Antibody variants against an Azotobacter ferredoxin-like protein

The target is the ferredoxin-like protein in the nif region of Azotobacter vinelandii.

Target sequence: MALKIVESCVNCWACVDVCPSEAISLAGPHFEISASKCTECDGDYAEKQCASICPVEGAILLADGTPANPPGSLTGIPPERLAEAMREIQAR

Starting Fv, with heavy (HC) and light (LC) chains each numbered sequentially: VH: QVQLVQSGAEVKKPGASVKVSCKASGYTFTRYFMHWVRQAPGQGLEWMGRIYSNSGITKYAPRLQDRVTMTRDTSTSTVYMELSSLRSEDTAVYYCARDLYFGGDYWGQGTTVTVSS VL: DVVMTQSPLSLPVTLGQPASISCKSSQSLSERQAYFNLNWFQQRPGQSPRRLIYWLSLRDSGVPDRFSGSGSGTDFTLKISRVEAEDVGVYYCMQTFQSPLTFGQGTRLEIK

The predicted pose of the binder on its target:
Amino acid sequence: MALKIVESCVNCWACVDVCPSEAISLAGPHFEISASKCTECDGDYAEKQCASICPVEGAILLADGTPANPPGSLTGIPPERLAEAMREIQAR
Amino acid sequence: QVQLVQSGAEVKKPGASVKVSCKASGYTFTRYFMHWVRQAPGQGLEWMGRIYSNSGITKYAPRLQDRVTMTRDTSTSTVYMELSSLRSEDTAVYYCARDLYFGGDYWGQGTTVTVSS
Amino acid sequence: DVVMTQSPLSLPVTLGQPASISCKSSQSLSERQAYFNLNWFQQRPGQSPRRLIYWLSLRDSGVPDRFSGSGSGTDFTLKISRVEAEDVGVYYCMQTFQSPLTFGQGTRLEIK
Repeated sequence: MALKIVESCVNCWACVDVCPSEAISLAGPHFEISASKCTECDGDYAEKQCASICPVEGAILLADGTPANPPGSLTGIPPERLAEAMREIQAR
Repeated sequence: QVQLVQSGAEVKKPGASVKVSCKASGYTFTRYFMHWVRQAPGQGLEWMGRIYSNSGITKYAPRLQDRVTMTRDTSTSTVYMELSSLRSEDTAVYYCARDLYFGGDYWGQGTTVTVSS
Repeated sequence: DVVMTQSPLSLPVTLGQPASISCKSSQSLSERQAYFNLNWFQQRPGQSPRRLIYWLSLRDSGVPDRFSGSGSGTDFTLKISRVEAEDVGVYYCMQTFQSPLTFGQGTRLEIK
């Protein structure tokens, strides 16, 4: 099926450049994955490229609703710092 | 602990090419972009481009894109930057920097490249 | 290209006093809902650059709370509330709004 971006996305644009099927766009309050364009990187890469680059643990889900990037993300924001980042966005 | 260790200093003649390496350790190499940034003597910083270590997808500064090539080897966790058709104005310190949140959170020690006749 | 213009280029400061560095962009950096478009770096003499601030205002790990970043649109500021001897170096802003990524020309902070 397709991966899904959820509301914890911080709109950093990182995933757009790495998607091999150009399935990711800013269509609402955060980025969205087009289900019709997403190939789950099948035939291009062994690993889902968007999930591999996303800095926020749990912002991208597999089709079954589980997080696509692993717990303890290598680039992730600690959960306590996510609220700080979102407040900064709101203040602008 | 994150480390970026770059190859040693190079002296080149105009028209030659140089290939600088940056070996990463202490993190999952394939989860990050790597930037290359250079600094001419007494000058500021110039972004050269970036590579996504997972896929090898690159984006180069337009000023350099016809002379720069960035590659990576995931088996050794190493990125490479090659600059061809060297000129004296390419004399600089060349840095690799790991991207986190669209900025370089860890930097290599720098590689001095001197282009002189 | 987005041009980043810093002022002042040279900033002598008395120890313990505040310092402020301005960075102006040639285009608004807030037009694409991605407000994480500005970073600040410090380069101490003879060293590689070190990131201080990312996402406009968030301090990197280990950066003292005397450093703060702010701004919007085209106008951005790095402040040091009380300058210490270890703060000597060159400070650069960098935009990530669009490719190519571009740095300001640098501000040299010195103790007078």

All structures and outcomes here are computed rather than measured, and each change in binding reflects how a structure prediction model rates that variant's interface.

Variant 1. HC R31S + LC Y35F is made on the starting design, the first template. HC R31 forms a salt bridge with target E47, and LC Y35 rests against target I89 and R92. Predicted affinity falls sharply. The model cannot place the antibody reliably, so the cost cannot be assigned to either the lost charge or the lost hydroxyl.

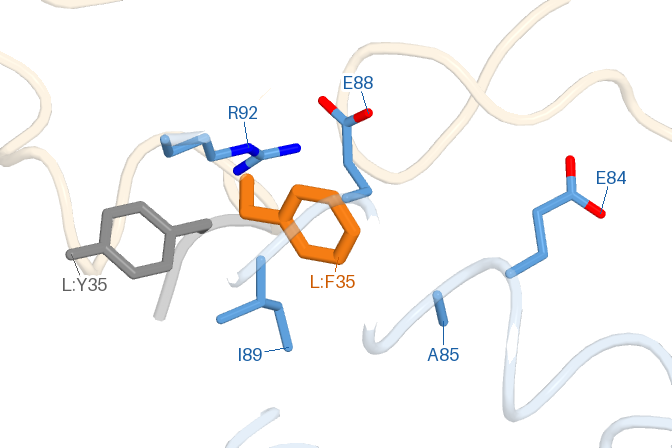
LC Y35F near target I89 and R92, with the old side chain gray, the new one orange and target residues blue. Each close-up shows one of several predicted models, with close polar atoms joined by dashes; the text goes by what most predictions agree on, which may be fewer bonds.

Variant 2. HC N54H + LC Y35D replaces an amide that hydrogen bonds to target E47 and Q49, and the ring lying on target I89 and R92. The variant comes out far behind in the prediction, with no dependable binding geometry. Histidine may fit the amide's partners poorly, and aspartate offers isoleucine little nonpolar surface.

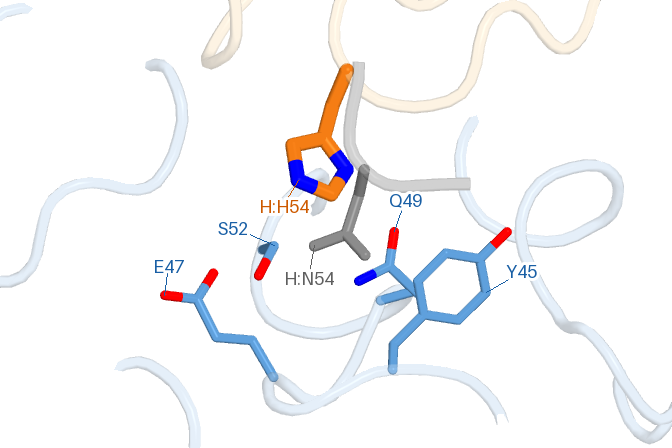
HC N54H beside target Y45, E47, Q49 and S52.

Variant 3. HC R50Y + HC N54V changes two polar contacts in CDR-H2: the salt bridge from R50 to target D17, and the hydrogen bonds from N54 to target E47 and Q49. By the model, binding is much less likely. The new contacts are uncertain, but tyrosine has no positive charge and valine's side chain cannot hydrogen bond, so either could leave an acidic target residue without its partner.

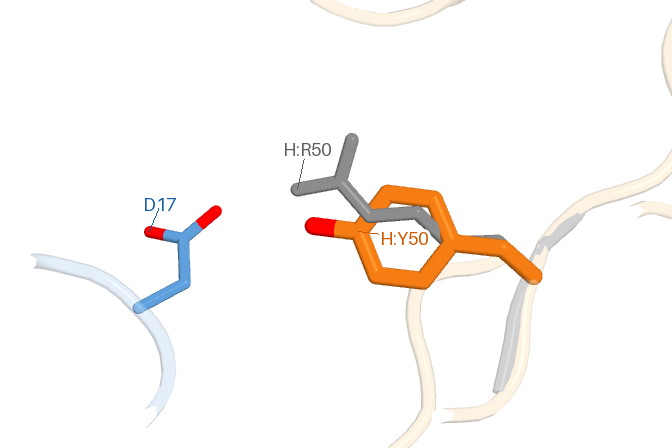
HC R50Y beside target D17.

Variant 4. HC Y52N + HC F102L + LC L56F alters three loops. HC Y52 covers target V18 and I53 and hydrogen bonds to target S52, HC F102 lies against target C12, W13 and A14, and LC L56 has no consistent contact. Predicted affinity falls, and the placement becomes unreliable. Losing aromatic packing may contribute, though no mutation is tested alone.

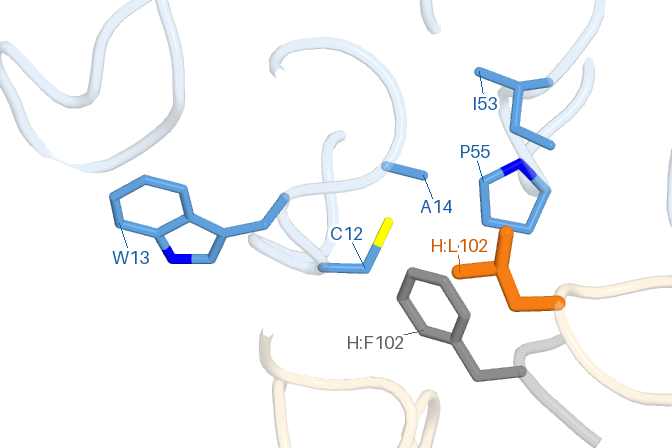
HC F102L among target C12, W13, A14, I53 and P55.

Variant 5. HC R31L + LC Y35H returns to the arginine paired with target E47 and the tyrosine on target I89 and R92. The prediction puts it far behind the template and offers no trustworthy structure. Histidine, smaller and more polar than tyrosine, may cover target I89 poorly, but its effect cannot be separated from the leucine's.

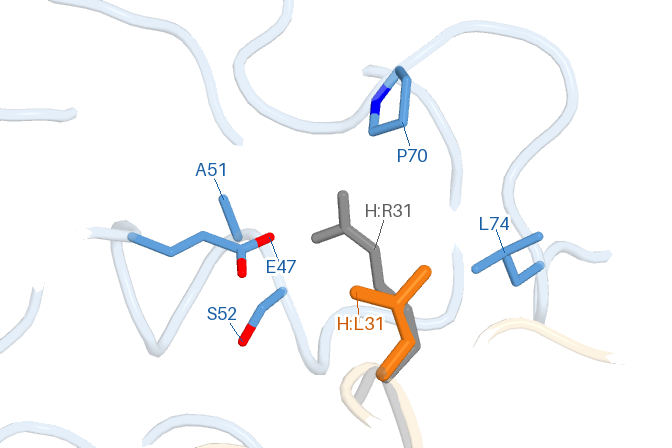
HC R31L near target E47, S52 and L74.

Variant 6. LC R32Y + LC S57F replaces a CDR-L1 arginine that grazes target L26 and a CDR-L2 serine that hydrogen bonds to target E88. Predicted affinity rises, and this variant becomes the template. LC Y32 only brushes target N11 and P29, while LC F57 lies against A85 and E88 on a target helix. Covering that helix with a ring may be worth more than the serine's hydrogen bond, although the gain belongs to the pair.

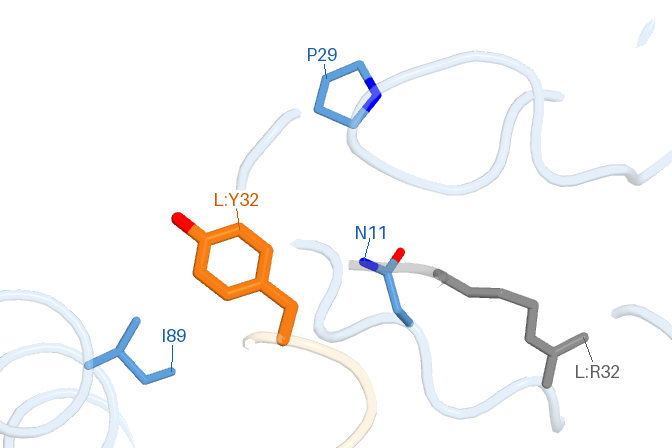
LC R32Y near target N11, P29 and I89.

Variant 7. HC R31N + LC Q98K changes the partner of target E47 and a CDR-L3 glutamine with no lasting target contact. The model finds this variant much less likely to bind. It settles on no clear arrangement of the complex, so contacts do not explain the drop.

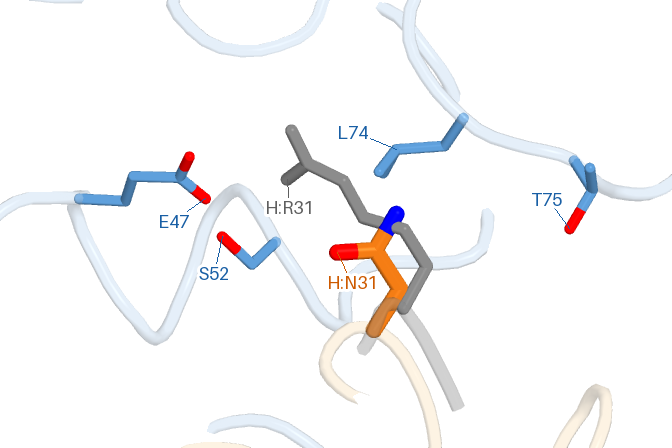
HC R31N near target E47, S52, L74 and T75.

Variant 8. HC R31K + HC I57T keeps a positive charge at the position facing target E47 and shrinks an isoleucine that touches target V18 and Y45. Predicted affinity drops steeply, leaving no reliable view of the interface. Threonine may be too small and polar for that hydrophobic patch, though lysine could also contribute.

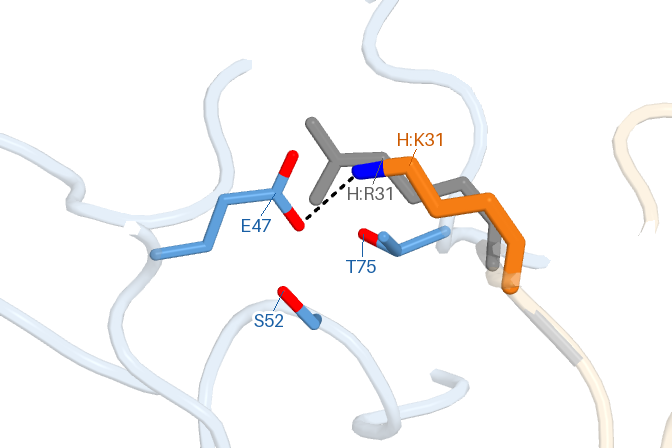
HC R31K near target E47, S52 and T75.

Variant 9. HC F33Y + HC K59V adds a hydroxyl to the ring set against target A14, V18 and I53, and removes a lysine that just reaches target D17. This pair finishes far behind in the prediction. With the geometry unresolved, plausible causes are a hydroxyl forced among nonpolar side chains and less positive charge near the aspartate.

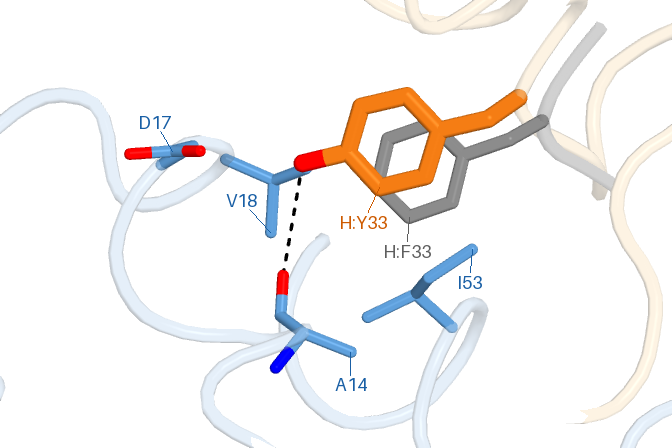
HC F33Y among target A14, D17, V18 and I53.

Variant 10. HC T28I + HC Y32V + LC L58I introduces three branched aliphatic residues. HC T28 touches target L74, HC Y32 hydrogen bonds to that residue's backbone and rests on target T75, and LC L58 meets target R81 and E84. Predicted affinity is about unchanged, and the template stays. HC I28 loses steady contact, HC V32 skims target I53 and T75, and LC I58 shifts to target A85, while LC R59 loses its backbone hydrogen bond to target R81. New packing by HC R31, R50 and F102 may offset these losses.

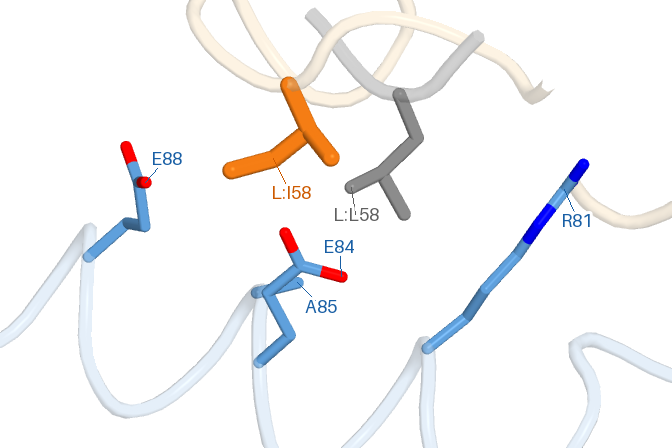
LC L58I beside target R81, E84, A85 and E88.

Variant 11. LC Y35F + LC Q98K + LC P100L changes the tyrosine that lies on target I89 and R92 and hydrogen bonds to the latter, along with two CDR-L3 residues lacking stable contacts. The variant comes out ahead in the prediction and is the new template. LC F35 keeps target I89, LC K98 lies against target W13, and LC L100 makes no steady contact. HC K59 gains a salt bridge to target D17, and a hydrogen bond from LC S99 to the target W13 backbone appears as one from LC F97 to W13 goes. An adjustment of CDR-L3 may be responsible. LC Y35F and Q98K each appeared in a losing pair earlier, so their context seems to matter.

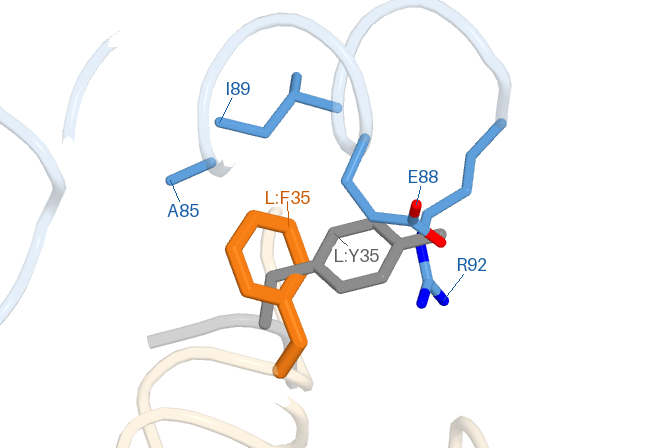
LC Y35F beside target A85, E88, I89 and R92.

Variant 12. HC R31N + HC F102H replaces the arginine contacting target E47 and S52 and the CDR-H3 ring on target C12, W13 and A14. Binding becomes less likely, by the model. HC N31 makes only glancing contacts, and HC H102 keeps target C12 and A14 but loses W13, whose backbone also loses its bond to LC S99. A looser hold around that tryptophan may add to the effect of the missing salt bridge.

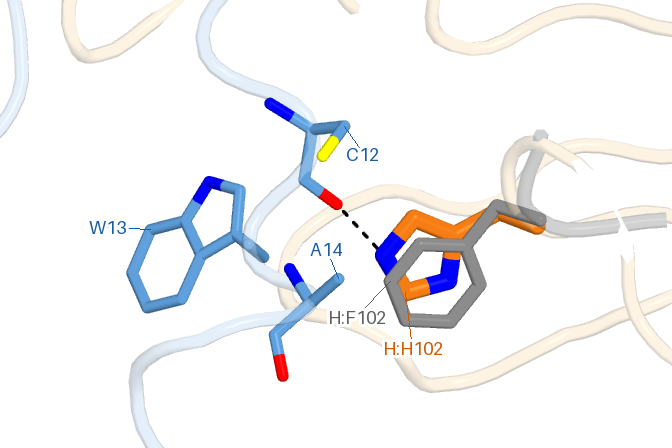
HC F102H beside target C12, W13 and A14.

Variant 13. HC Y32M + HC L100T changes two neighbours of target T75, the tyrosine pressed against it and the leucine only just in reach. The prediction is about level with the template, which is kept. HC M32 still meets target T75, and HC T100 has no regular contact. This spot does not appear to need an aromatic ring.

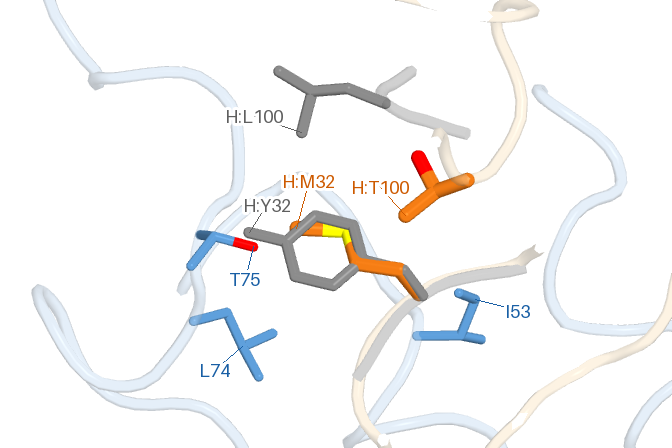
HC Y32M + HC L100T near target I53, L74 and T75.

Variant 14. HC S55E + HC I57Y enlarges two CDR-H2 residues that touch target Y45, with the isoleucine also meeting target V18. There is a large fall in predicted affinity, and no credible placement emerges. The glutamate may be repelled by nearby target acids, or the tyrosine may crowd a site suited to isoleucine.

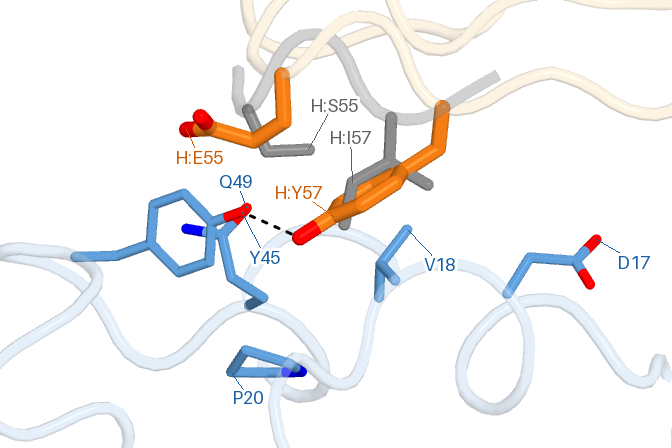
HC S55E + HC I57Y near target D17, V18, Y45 and Q49.

Variant 15. HC F102P + LC L56E replaces the ring on target C12, W13 and A14 and a leucine in faint contact with target R92. Predicted affinity holds roughly steady, and neither mutation is carried forward. HC P102 sits against target G76 and I77, HC Y101 loses its packing with I77, and LC E56 forms a salt bridge with target R92. The new charge pair may compensate for the lost aromatic contacts.

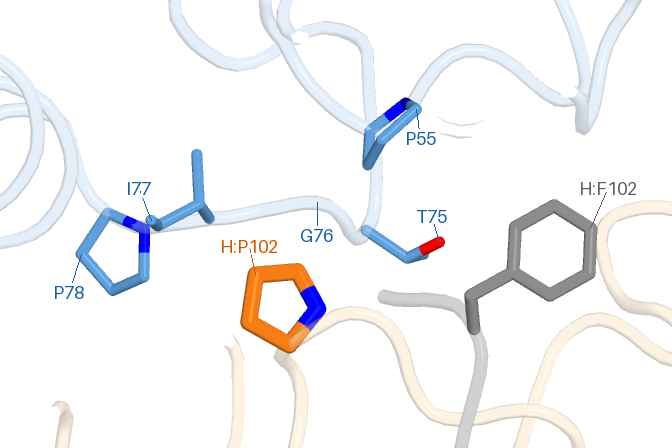
HC F102P near target P55, G76 and I77.

Variant 16. HC R31T + LC K98V shortens the arginine at target E47 and S52 and the lysine lying on target W13. The variant trails the template in the prediction. HC T31 merely brushes target S52, I53 and T75, and LC V98 scarcely reaches target W13. These short, branched side chains seem to give up contacts without supplying replacements.

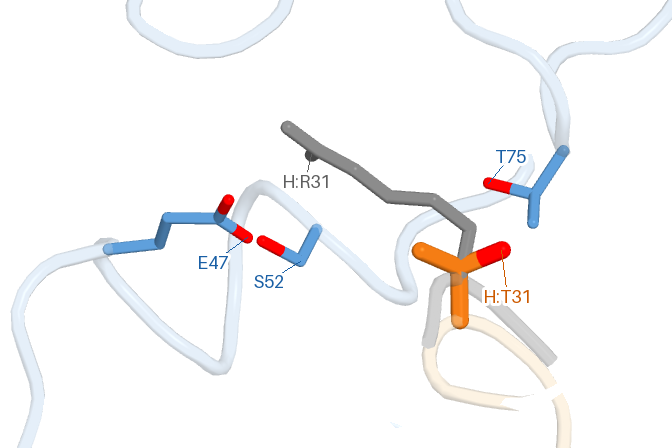
HC R31T near target E47, S52 and T75.

Variant 17. HC R31N + LC S99G changes the same arginine at target E47 and S52, and the serine hydrogen bonded to the target W13 backbone. By the model this variant is more likely to bind, and it becomes the template. HC N31 rests on target L74, and LC G99 lightly touches target W13. HC Y52, LC F36 and LC W55 gain packing with target Q49, M86 and L82 respectively, while HC F33 loses target A14 and LC F57 loses target A85. Since HC R31N lost with other partners, glycine's flexibility may help the interface resettle, but it is never tested alone.

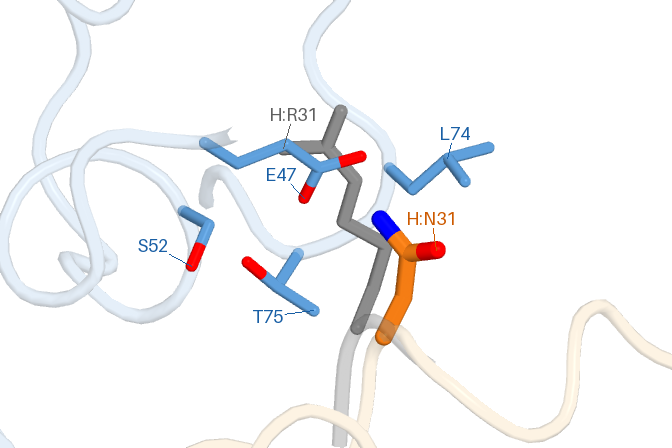
HC R31N beside target E47, S52, L74 and T75.

Variant 18. LC A34L + LC L58Q + LC K98I alters each light-chain CDR. LC A34 touches target N11, LC L58 lies along target R81, E84 and A85, and LC K98 meets target W13. Predicted affinity falls a long way, and the complex is too uncertain to read. Leucine may crowd target N11, glutamine may cover the helix less well, or isoleucine may fit the tryptophan poorly.

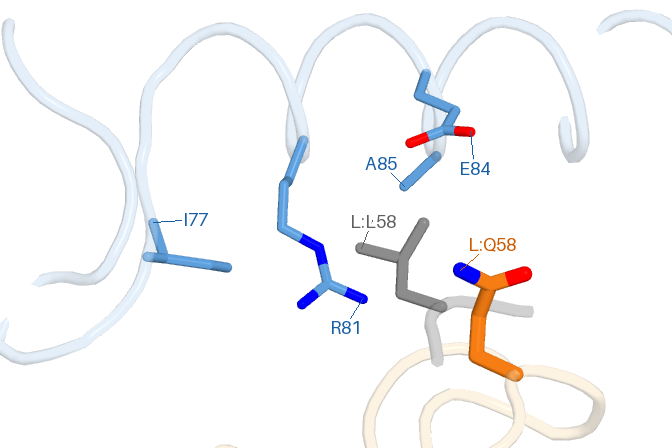
LC L58Q beside target I77, R81, E84 and A85.

The best design overall is variant 17, which carries HC R31N and LC R32Y + Y35F + S57F + Q98K + S99G + P100L. It comes out far ahead of the starting design in the prediction, and the model has moderate confidence in its interface.

Final sequence: VH: QVQLVQSGAEVKKPGASVKVSCKASGYTFTNYFMHWVRQAPGQGLEWMGRIYSNSGITKYAPRLQDRVTMTRDTSTSTVYMELSSLRSEDTAVYYCARDLYFGGDYWGQGTTVTVSS VL: DVVMTQSPLSLPVTLGQPASISCKSSQSLSEYQAFFNLNWFQQRPGQSPRRLIYWLFLRDSGVPDRFSGSGSGTDFTLKISRVEAEDVGVYYCMQTFKGLLTFGQGTRLEIK

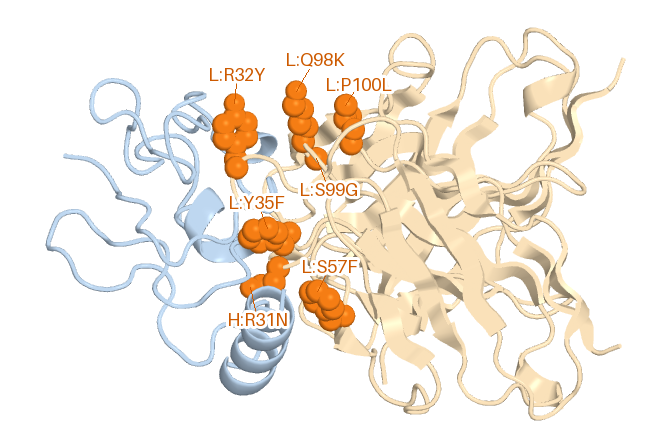
The whole final complex, with the target pale blue, the antibody pale orange and side chains that differ from the start as orange spheres.

The predictions favor aromatic cover for this target's nonpolar surfaces. HC F33 and Y52 lie on target V18 and I53, HC Y101 and LC W55 on target P55 and I77, and HC F102 on target W13 and A14. LC F35, F36 and F57, together with the aliphatic L58, cover the target helix from R81 to I89. Polar partners complete the interface: positive HC R50 and K59 for target D17, and the HC N54 amide for target E47 and Q49. Near target W13, the favored CDR-L3 has the long LC K98 followed by G99 and L100. Because mutations always come in groups, and HC Y101, LC F36 and LC W55 are never varied, these individual preferences are inferences.

The predictions disfavor combinations that disturb CDR-H2 at HC R50, Y52, N54, S55 or I57, add a hydroxyl to HC F33, put aspartate or histidine at LC 35, or swap LC K98 for a branched hydrophobic residue. HC Y32 and L100 look more tolerant. Replacing HC R31 or F102 depends on the accompanying mutations: most such variants fall behind in the prediction, and those that keep pace or move ahead gain other contacts in exchange.